Antibody substitutions at the surface of MhqR

The target is the HTH-type transcriptional regulator MhqR from Eubacteriales: MSRRLLIENYITLLPMLYRTFFRDFPNCGVTRLQMKLLYYLKVEGGKPMNYYAKKIMVSKPNMSVLAEKMINEGFVKKESLERDRRVSTLKLTEKGEDFLSEEMNKFTNHLLDKLSIFTDEEVERLNEMIEEIKGMFSRVVDNN

The starting binder is an antibody Fv: VH: QITLKESGPTLVKPTQTLTLTCTVSGFSLTSYDVHWIRQPPGKALEWLGVIFVIGFKYYNAAFMSRLTITKDNSKNQVVLTMNNMDPVDTATYYCARLPDSSDDSAYWGQGTLVTVSS VL: DIQMTQSPSSLSASVGDRVTITCKASQDFLASYAWYQQKPGKAPKLLIYDDIFRATGVPDRFSGSGYGTDFTFTISSLQPEDIATYFCQQHFFFEVTFGQGTKLEIK

Predicted starting complex, target first:
């Protein structure tokens, strides 16, 4: 009974989050896959192209296609690895950094607007519950 | 080889309930989500809904009051039930596996035409 | 509601021509986009997924591109077998939305 209820609660939470936070967010000028690459470049810049291909789960040829598109748009640049110039690494450009910062600010403001219906006490309680959930699910992540 | 096949009635009277069965082969319903889509004659594709691997369902808001999607993993079947059919619901109905970030292909059934008429 | 507005609704071109079809999404931050070919009496066939990638076995003359809400599908050199209706698709989280379609005819 309790395990089935937990599964039902988990399943219903995702649509609630979607309808609350994502469904009516204005377009930002990039797609899901493009944003995934920008994110990993922000967090872990300067890695080989194959590293990012694995992170965003695309084939090596498709990674080259995506990278060239984003280089042409000015968001991403290729550099040679210092220890082996045959290896290309990817980094954000200044344009890519600025774009990502602006879009994250827009998204944050959208979320803050959606959360404005909660009192400060309710927000604090939500934070506590989320931290507890994250703590419990870290065992699932570590067990992989 | 991966296949999906729709089966069920091809003629339904107004107000009746439509039940269509999608039988899949070449993959497991425990590994892939299945979508239902319809296409009125000469018109655009309309997405109806999805049933996820874990059994969760999500429906197009325009249809959610009349639509139920279920599955039986052991029978390799996904079932569409649509209540209170109307002549405007006349369409070819497809079940499909659609691409996501981890899949580079789509698999559609051949479709079944359902006519809603007195 | 999420909408895909596809243009043109119909298009006539000669063999060898470059053909361009556009879809405009009404919104979404983290969606993926696809393009389908549909011939009369047949189910749609996937051509482009994740915005820019060709599906397995799809010829190089088919390509996708896009920025923001504006997505473009291109046939670089039209062939006789390319007569069909073409649809764009948005996939965001749980939801799928299709464009209205473009009927492509050969002169």
């Amino acid at each position: 009974m309790s395990r089935r209820l937990l599964i039902e609660n988990y399943i219903t939470l995702l649509p609630m989050l979607y309808r609350t936070f994502f469904r009516d967010f204005p377009n930002c000028g990039v797609t899901r896959l493009q944003m995934k690459l920008l994110y990993y470049l922000k967090v872990e810049g300067g890695k080989p192209m194959n590293y990012y291909a694995k992170k965003i789960m695309v084939s090596k040829p498709n990674m080259s296609v995506l990278a060239e598109k984003m280089i042409n748009e000015g968001f991403v640049k290729k550099e040679s690895l210092e220890r082996d110039r045959r290896v290309s690494t990817l980094k954000l450009t200044e344009k890519g950094e600025d774009f990502l910062s602006e879009e994250m600010n827009k998204f944050t403001n959208h979320l803050l607007d959606k959360l404005s219906i909660f009192t400060d006490e309710e927000v604090e309680r939500l934070n506590e519950m989320i931290e507890e959930i994250k703590g419990m699910f870290s065992r699932v992540v570590d067990n992989n | 080889q991966i296949t999906l096949k729709e089966s069920g009635p091809t003629l339904v009277k107004p107000t009746q309930t439509l039940t269509l069965t999608c039988t899949v082969s070449g993959f497991s319903l425990t590994s892939y989500d299945v979508h239902w889509i319809r296409q009125p004659p000469g018109k655009a594709l309309e997405w109806l809904g999805v049933i996820f691997v874990i059994g969760f369902k999500y429906y197009n808001a325009a249809f959610m009051s009349r639509l139920t999607i279920t599955k039986d993993n052991s029978k390799n079947q996904v079932v569409l039930t649509m209540n209170n059919m109307d002549p405007v619901d006349t369409a070819t109905y497809y079940c499909a596996r659609l691409p996501d970030s981890s899949d580079d292909s789509a698999y559609w059934g051949q479709g079944t035409l359902v006519t809603v008429s007195s | 509601d999420i909408q895909m507005t596809q243009s043109p609704s119909s298009l006539s071109a000669s063999v060898g021509d470059r053909v361009t079809i556009t879809c405009k999404a009404s919104q979404d931050f983290l969606a993926s986009y696809a393009w389908y070919q549909q011939k009369p009496g047949k189910a749609p066939k996937l051509l482009i997924y994740d915005d820019i990638f060709r599906a397995t076995g799809v010829p190089d003359r088919f390509s996708g591109s896009g920025y923001g809400t504006d997505f473009t599908f291109t046939i670089s050199s039209l062939q006789p077998e390319d007569i069909a209706t073409y649809f764009c698709q948005q996939h965001f989280f749980f939801e799928v939305t299709f464009g209205q379609g473009t009927k492509l005819e050969i002169k």

The site spans a target helix carrying I11, P15 and Y18, a loop from R23 to T31, the following helix at R32 and L33, and a helical patch from N62 to K69. Numbering is sequential along each chain. All structures and outcomes here come from comparing computed predictions, and none is measured.

1. Does combining light-chain L30W, A31Y and E95D favour or disfavour binding? It is predicted to disfavour binding. In the starting light chain, L30 rests against target R32 and M35, A31 shares a backbone hydrogen bond with R32, and E95 bonds to target Y18 and R23. The variant has no reliable pose, but two new aromatics may crowd the backbone pairing, and aspartate may lack glutamate's reach.

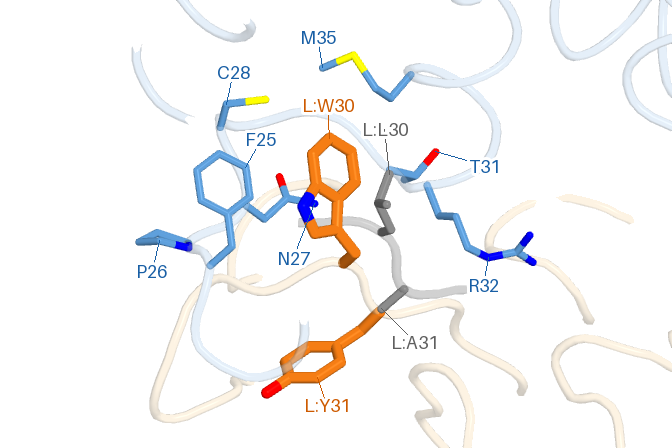
Light-chain L30W and A31Y near target R32 and M35, with old side chains gray, new ones orange and target residues blue. In every panel, a dashed line is a polar contact in that particular model; the discussion ignores those that don't recur across predictions.

2. If you try light-chain Q27Y, F29W and F53S, what outcome do you anticipate? A predicted decline. Light-chain Q27 originally touches target D24, F29 meets target F25, C28 and M35, and F53 covers a patch including target L33, V65 and L66. Serine would probably leave that greasy patch bare, though the variant's placement is uncertain.

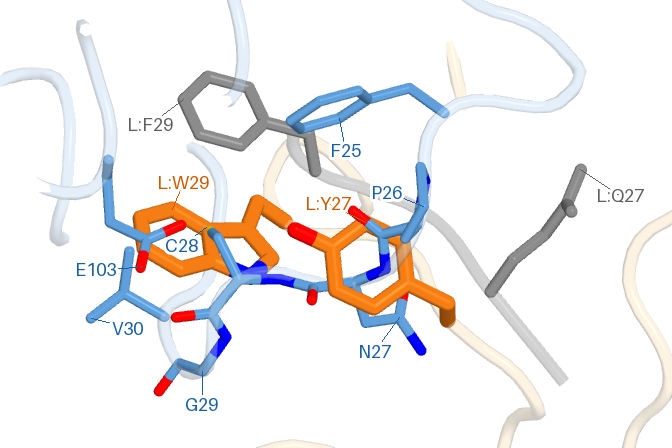
Light-chain F29W and Q27Y, overlaid on the earlier pose, near target F25, N27 and C28.

3. Say we engineer heavy-chain D100E with light-chain F53L and F92G. Gain, loss or no real change? A computed loss. Heavy-chain D100 has no consistent partner, whereas light-chain F53 covers the greasy patch and F92 lies against target Y18, F22 and R23. Removing both rings plausibly costs packing, but no dependable structure confirms this.

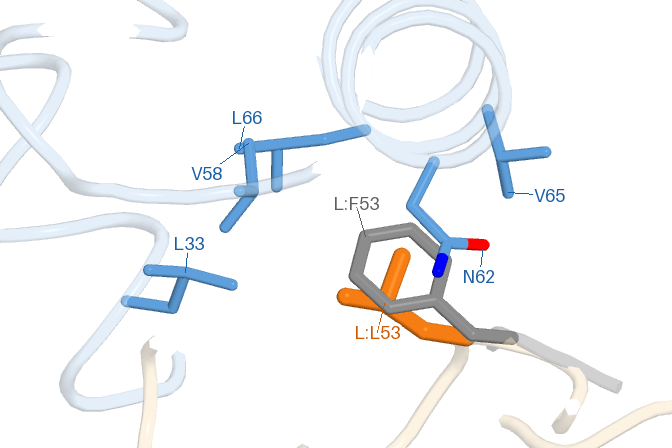
Light-chain F53L beside target L33, V58, N62, V65 and L66.

4. What do heavy-chain S101P and light-chain A31L and F53I do to binding? They are predicted to weaken it. Heavy-chain S101 only grazes target R32, K36 and M57. With the new contacts unresolved, each substitution is a suspect: proline restricts its loop, leucine adds bulk at the backbone pairing, and isoleucine lacks phenylalanine's flat face.

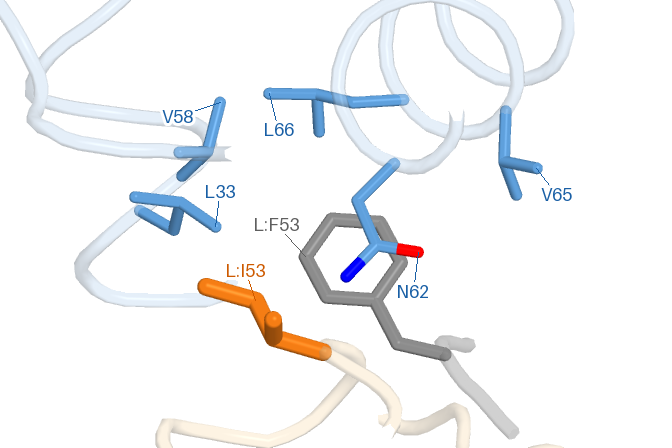
Light-chain F53I beside target L33, V58, N62, V65 and L66.

5. Does a variant with heavy-chain S101W and light-chain L30E and F92I bind more tightly than the current lead? No; modelled binding is weaker, and the pose is unclear. Glutamate might seem a natural partner for target R32, but the leucine it replaces also touches target M35, where a charge may be unwelcome. The two accompanying changes in size could matter as much.

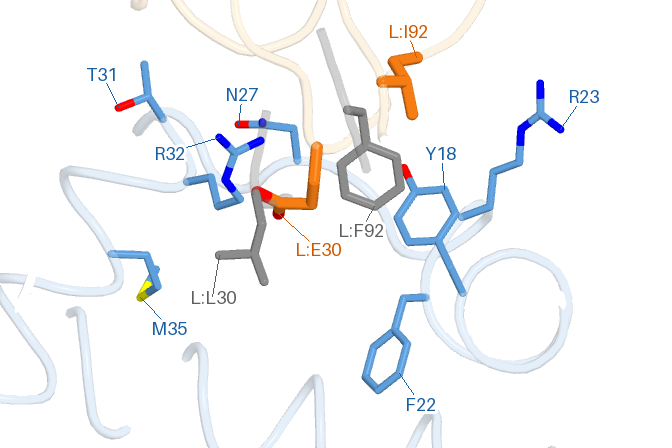
Light-chain L30E and F92I with target Y18, F22, R23, R32 and M35.

6. Do heavy-chain F56W and light-chain A31W and E95L favour or disfavour binding? They disfavour it in the prediction. Heavy-chain F56 sits against target I11 and P15, and light-chain A31 lies close to the target backbone, so either tryptophan may fit poorly. The new arrangement is uncertain, but leucine cannot reproduce light-chain E95's hydrogen bond to target Y18 or salt bridge to R23.

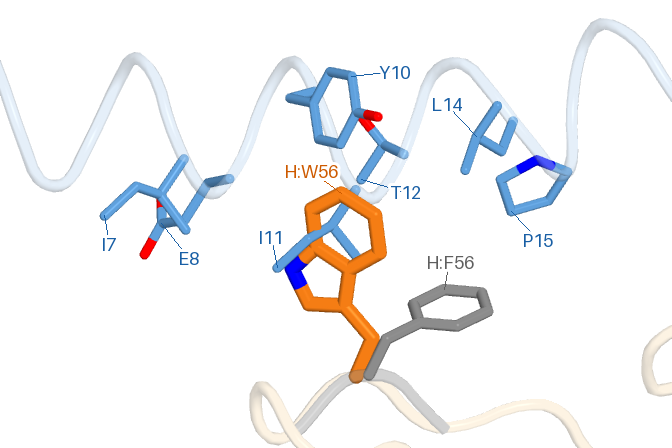
Heavy-chain F56W, overlaid on the earlier pose, near target I11, L14 and P15.

7. What would you anticipate from light-chain A31E, D51Y and F94S? A decline in computed binding. In the current lead, light-chain D51 hydrogen-bonds to target T31, and F94 leans on target L14 and Y18. Crowding near target T31 and R32, or lost helix packing, could be responsible, although the variant cannot be placed reliably.

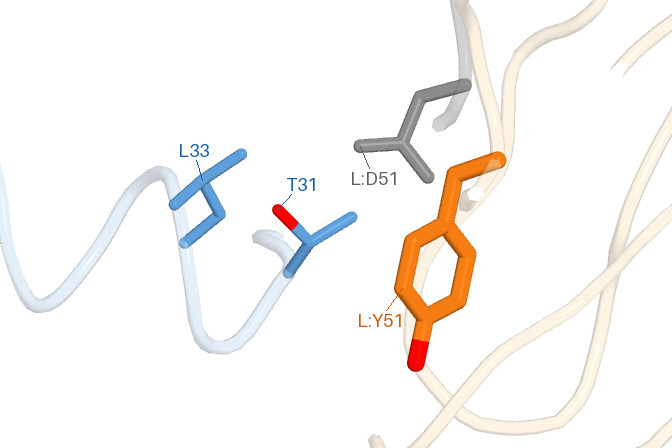
Light-chain D51Y beside target T31 and L33.

8. Say we introduce heavy-chain I54F with light-chain L30E and I52Q. Gain, loss or no real change? A predicted loss. Heavy-chain I54 only brushes target I11, while light-chain L30 meets target R32 and M35, and I52 nestles against target V65, L66 and K69. No trustworthy pose emerges, but making both light-chain positions polar may sacrifice hydrophobic burial.

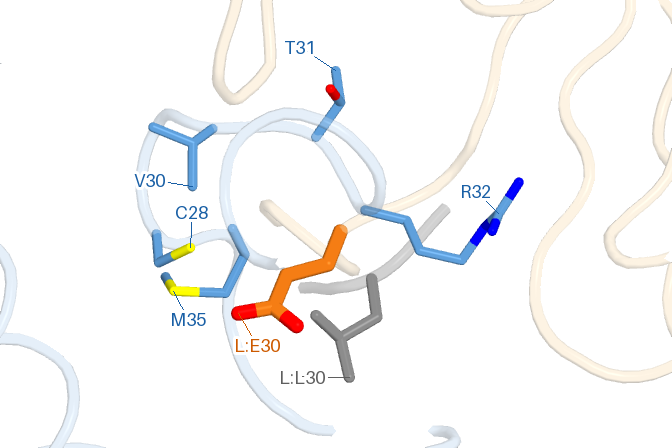
Light-chain L30E, overlaid on the earlier pose, near target T31, R32 and M35.

9. What do heavy-chain G55A and Y58F, with light-chain L30M, do to binding? They greatly strengthen predicted binding, and this variant becomes the current lead. Heavy-chain position 55 still has no consistent partner, and F58 keeps tyrosine's contacts with target P15 and Y18. Light-chain M30, like leucine, touches target R32 and M35. Elsewhere, light-chain D1 gains a salt bridge to target R23, and S26 and D28 gain hydrogen bonds to target N27 and C28, respectively. Light-chain Y67 leaves target G29, and F94 leaves target L14. Flexible methionine may let its loop settle better, but the substituted residues' unchanged partners do not explain the gain, and none can take sole credit.

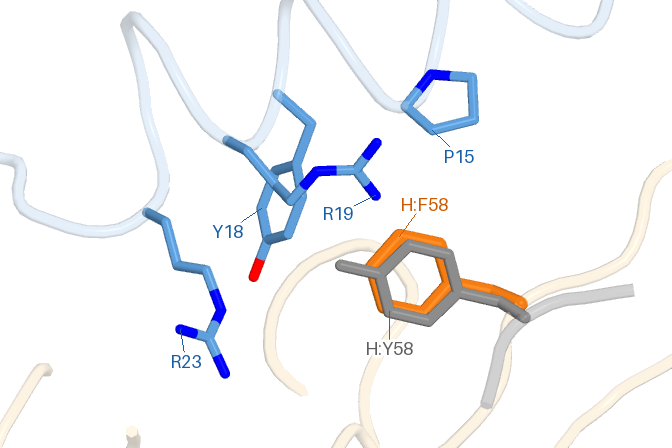
Heavy-chain Y58F beside target P15, Y18, R19 and R23.

10. Does a variant with heavy-chain F58Y and light-chain D51L and F92L bind more tightly than the current lead? Yes, it is predicted to, and all three substitutions carry forward. Restored heavy-chain Y58 still meets target P15 and Y18. Light-chain L51 gives up the hydrogen bond to target T31 but stays against it, perhaps suiting threonine's methyl group. Light-chain L92 trades packing against target Y18 and R23 for a hydrogen bond from its backbone to target R32. Heavy-chain S101 and S102 now reach target L33 and M57, and light-chain F29 reaches target F22, while light-chain F71, F93 and E95 lose some packing. The interface appears to resettle, with no single cause isolated.

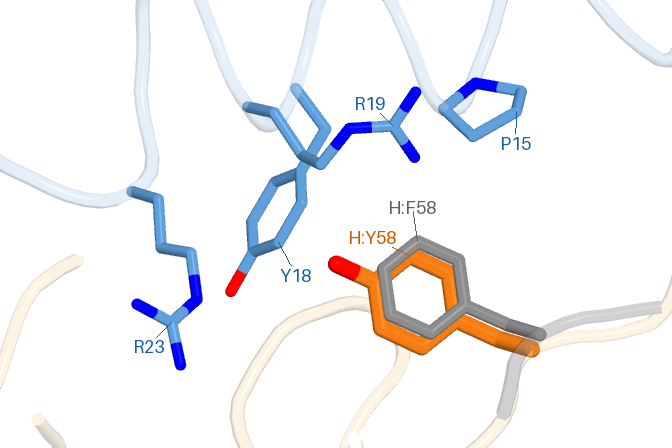
Heavy-chain F58Y beside target P15, Y18, R19 and R23.

11. Do heavy-chain F56W and light-chain F29N and F94Y favour or disfavour binding? They disfavour modelled binding. Heavy-chain W56 retains target I11 and P15. Light-chain N29 still touches target F25 but swaps packing against target F22 for a hydrogen bond to its backbone. Light-chain Y94 keeps target Y18 but loses L14, which the current lead touches, and light-chain L92's backbone bond moves from target R32 to Y18. The new polar contacts may not repay the lost hydrophobic ones.

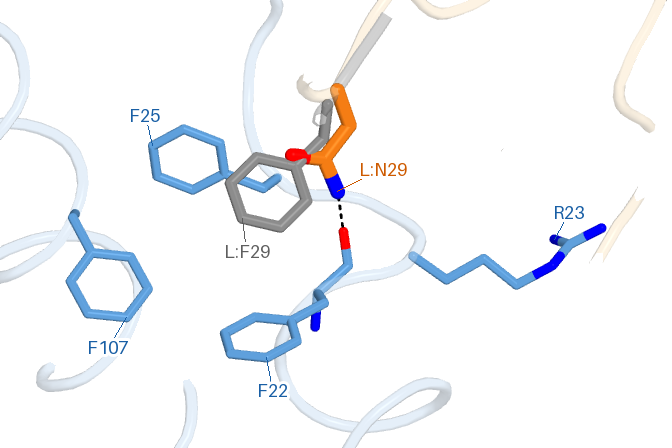
Light-chain F29N among target F22, R23, F25 and F107.

12. If you try light-chain Q27N, F29M and L92V, what do you anticipate? A steep predicted decline. Light-chain Q27 only skims the target loop, but F29 lies against target F22 and F25, and L92's backbone bonds to target R32. Methionine gives up ring packing, and valine's branching near the backbone might disturb that bond. Without a reliable pose, both explanations are tentative.

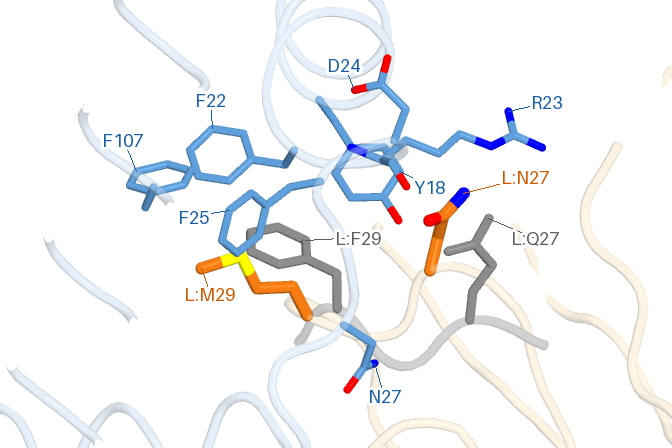
Light-chain F29M and Q27N near target F22, R23, D24, F25 and N27.

13. Say we engineer light-chain M30W, L51Q and F93I. Gain, loss or no real change? A large computed loss. In the current lead, these positions touch target R32, T31 and Y18, respectively, and light-chain M30 also bonds to R32 through its backbone. The new contacts are unknown. Tryptophan may be too bulky, as suspected in step 1, while the other substitutions may reduce nonpolar packing.

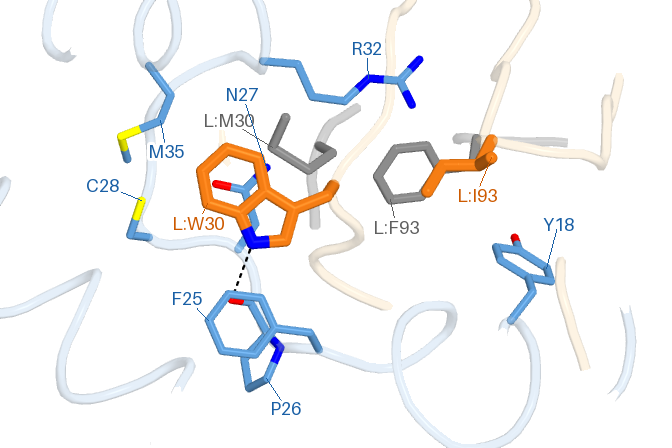
Light-chain M30W and F93I near target Y18, F25, R32 and M35.

14. What do heavy-chain S101R and light-chain Y49W and E95R do to binding? They sharply weaken predicted binding. Heavy-chain S101 rests on target L33, light-chain Y49 hydrogen-bonds to target N62, and light-chain E95 bonds to target Y18 and R23. The variant's geometry is uncertain, but reversing the charge beside target R23 probably brings repulsion, and the other larger side chains may not fit.

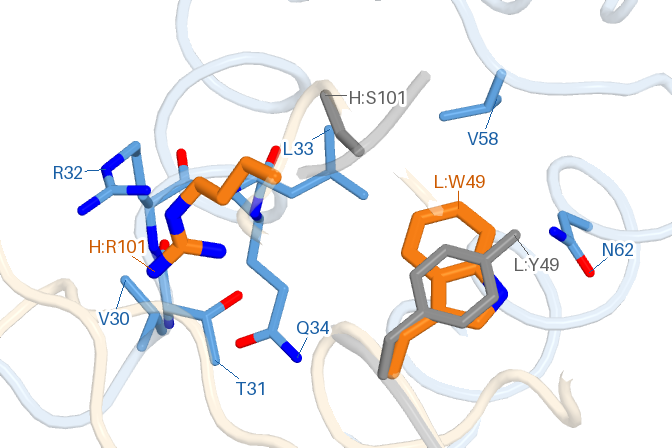
Heavy-chain S101R and light-chain Y49W, overlaid on the earlier pose, near target R32, L33 and N62.

The best design comes from step 10 and differs from the start by heavy-chain G55A and light-chain L30M, D51L and F92L. Its predicted binding is far better than the start's, with moderate confidence in the modelled interface.

Its sequence is: VH: QITLKESGPTLVKPTQTLTLTCTVSGFSLTSYDVHWIRQPPGKALEWLGVIFVIAFKYYNAAFMSRLTITKDNSKNQVVLTMNNMDPVDTATYYCARLPDSSDDSAYWGQGTLVTVSS VL: DIQMTQSPSSLSASVGDRVTITCKASQDFMASYAWYQQKPGKAPKLLIYDLIFRATGVPDRFSGSGYGTDFTFTISSLQPEDIATYFCQQHLFFEVTFGQGTKLEIK

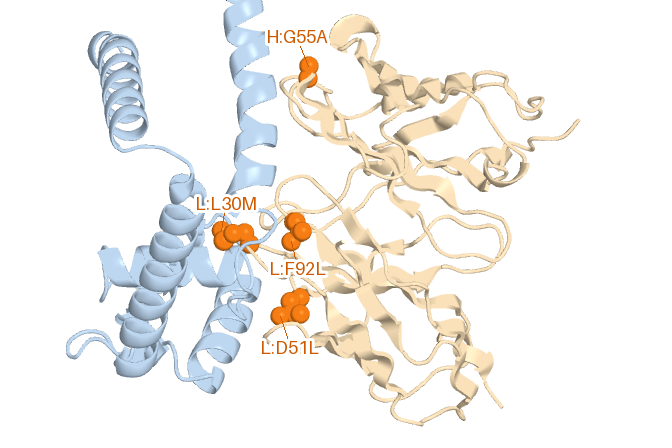
The whole final complex, with the target pale blue, the binder pale orange and the side chains that differ from the start as orange spheres.

Against MhqR, the predictions favour an interface carried mostly by the light chain. Aromatic side chains at heavy-chain 56 and 58 and light-chain 29, 93 and 94 cover the target from I11 to F25, while hydrophobic light-chain I52 and F53 cover the patch around target V65 and L66. Acidic light-chain D1 and E95 pair with target R23, and light-chain D28 and Y49 hydrogen-bond to the target loop and N62, respectively. Around target T31 and R32, the favoured combination is nonpolar and modest in size: light-chain M30, A31, L51 and L92, with backbone hydrogen bonds holding R32.

The predictions argue against enlarging light-chain A31, putting tryptophan or glutamate at light-chain 30, removing the rings at light-chain 29 or 53, and replacing light-chain E95. Because every substitution comes in a group, these preferences describe combinations more firmly than individual residues.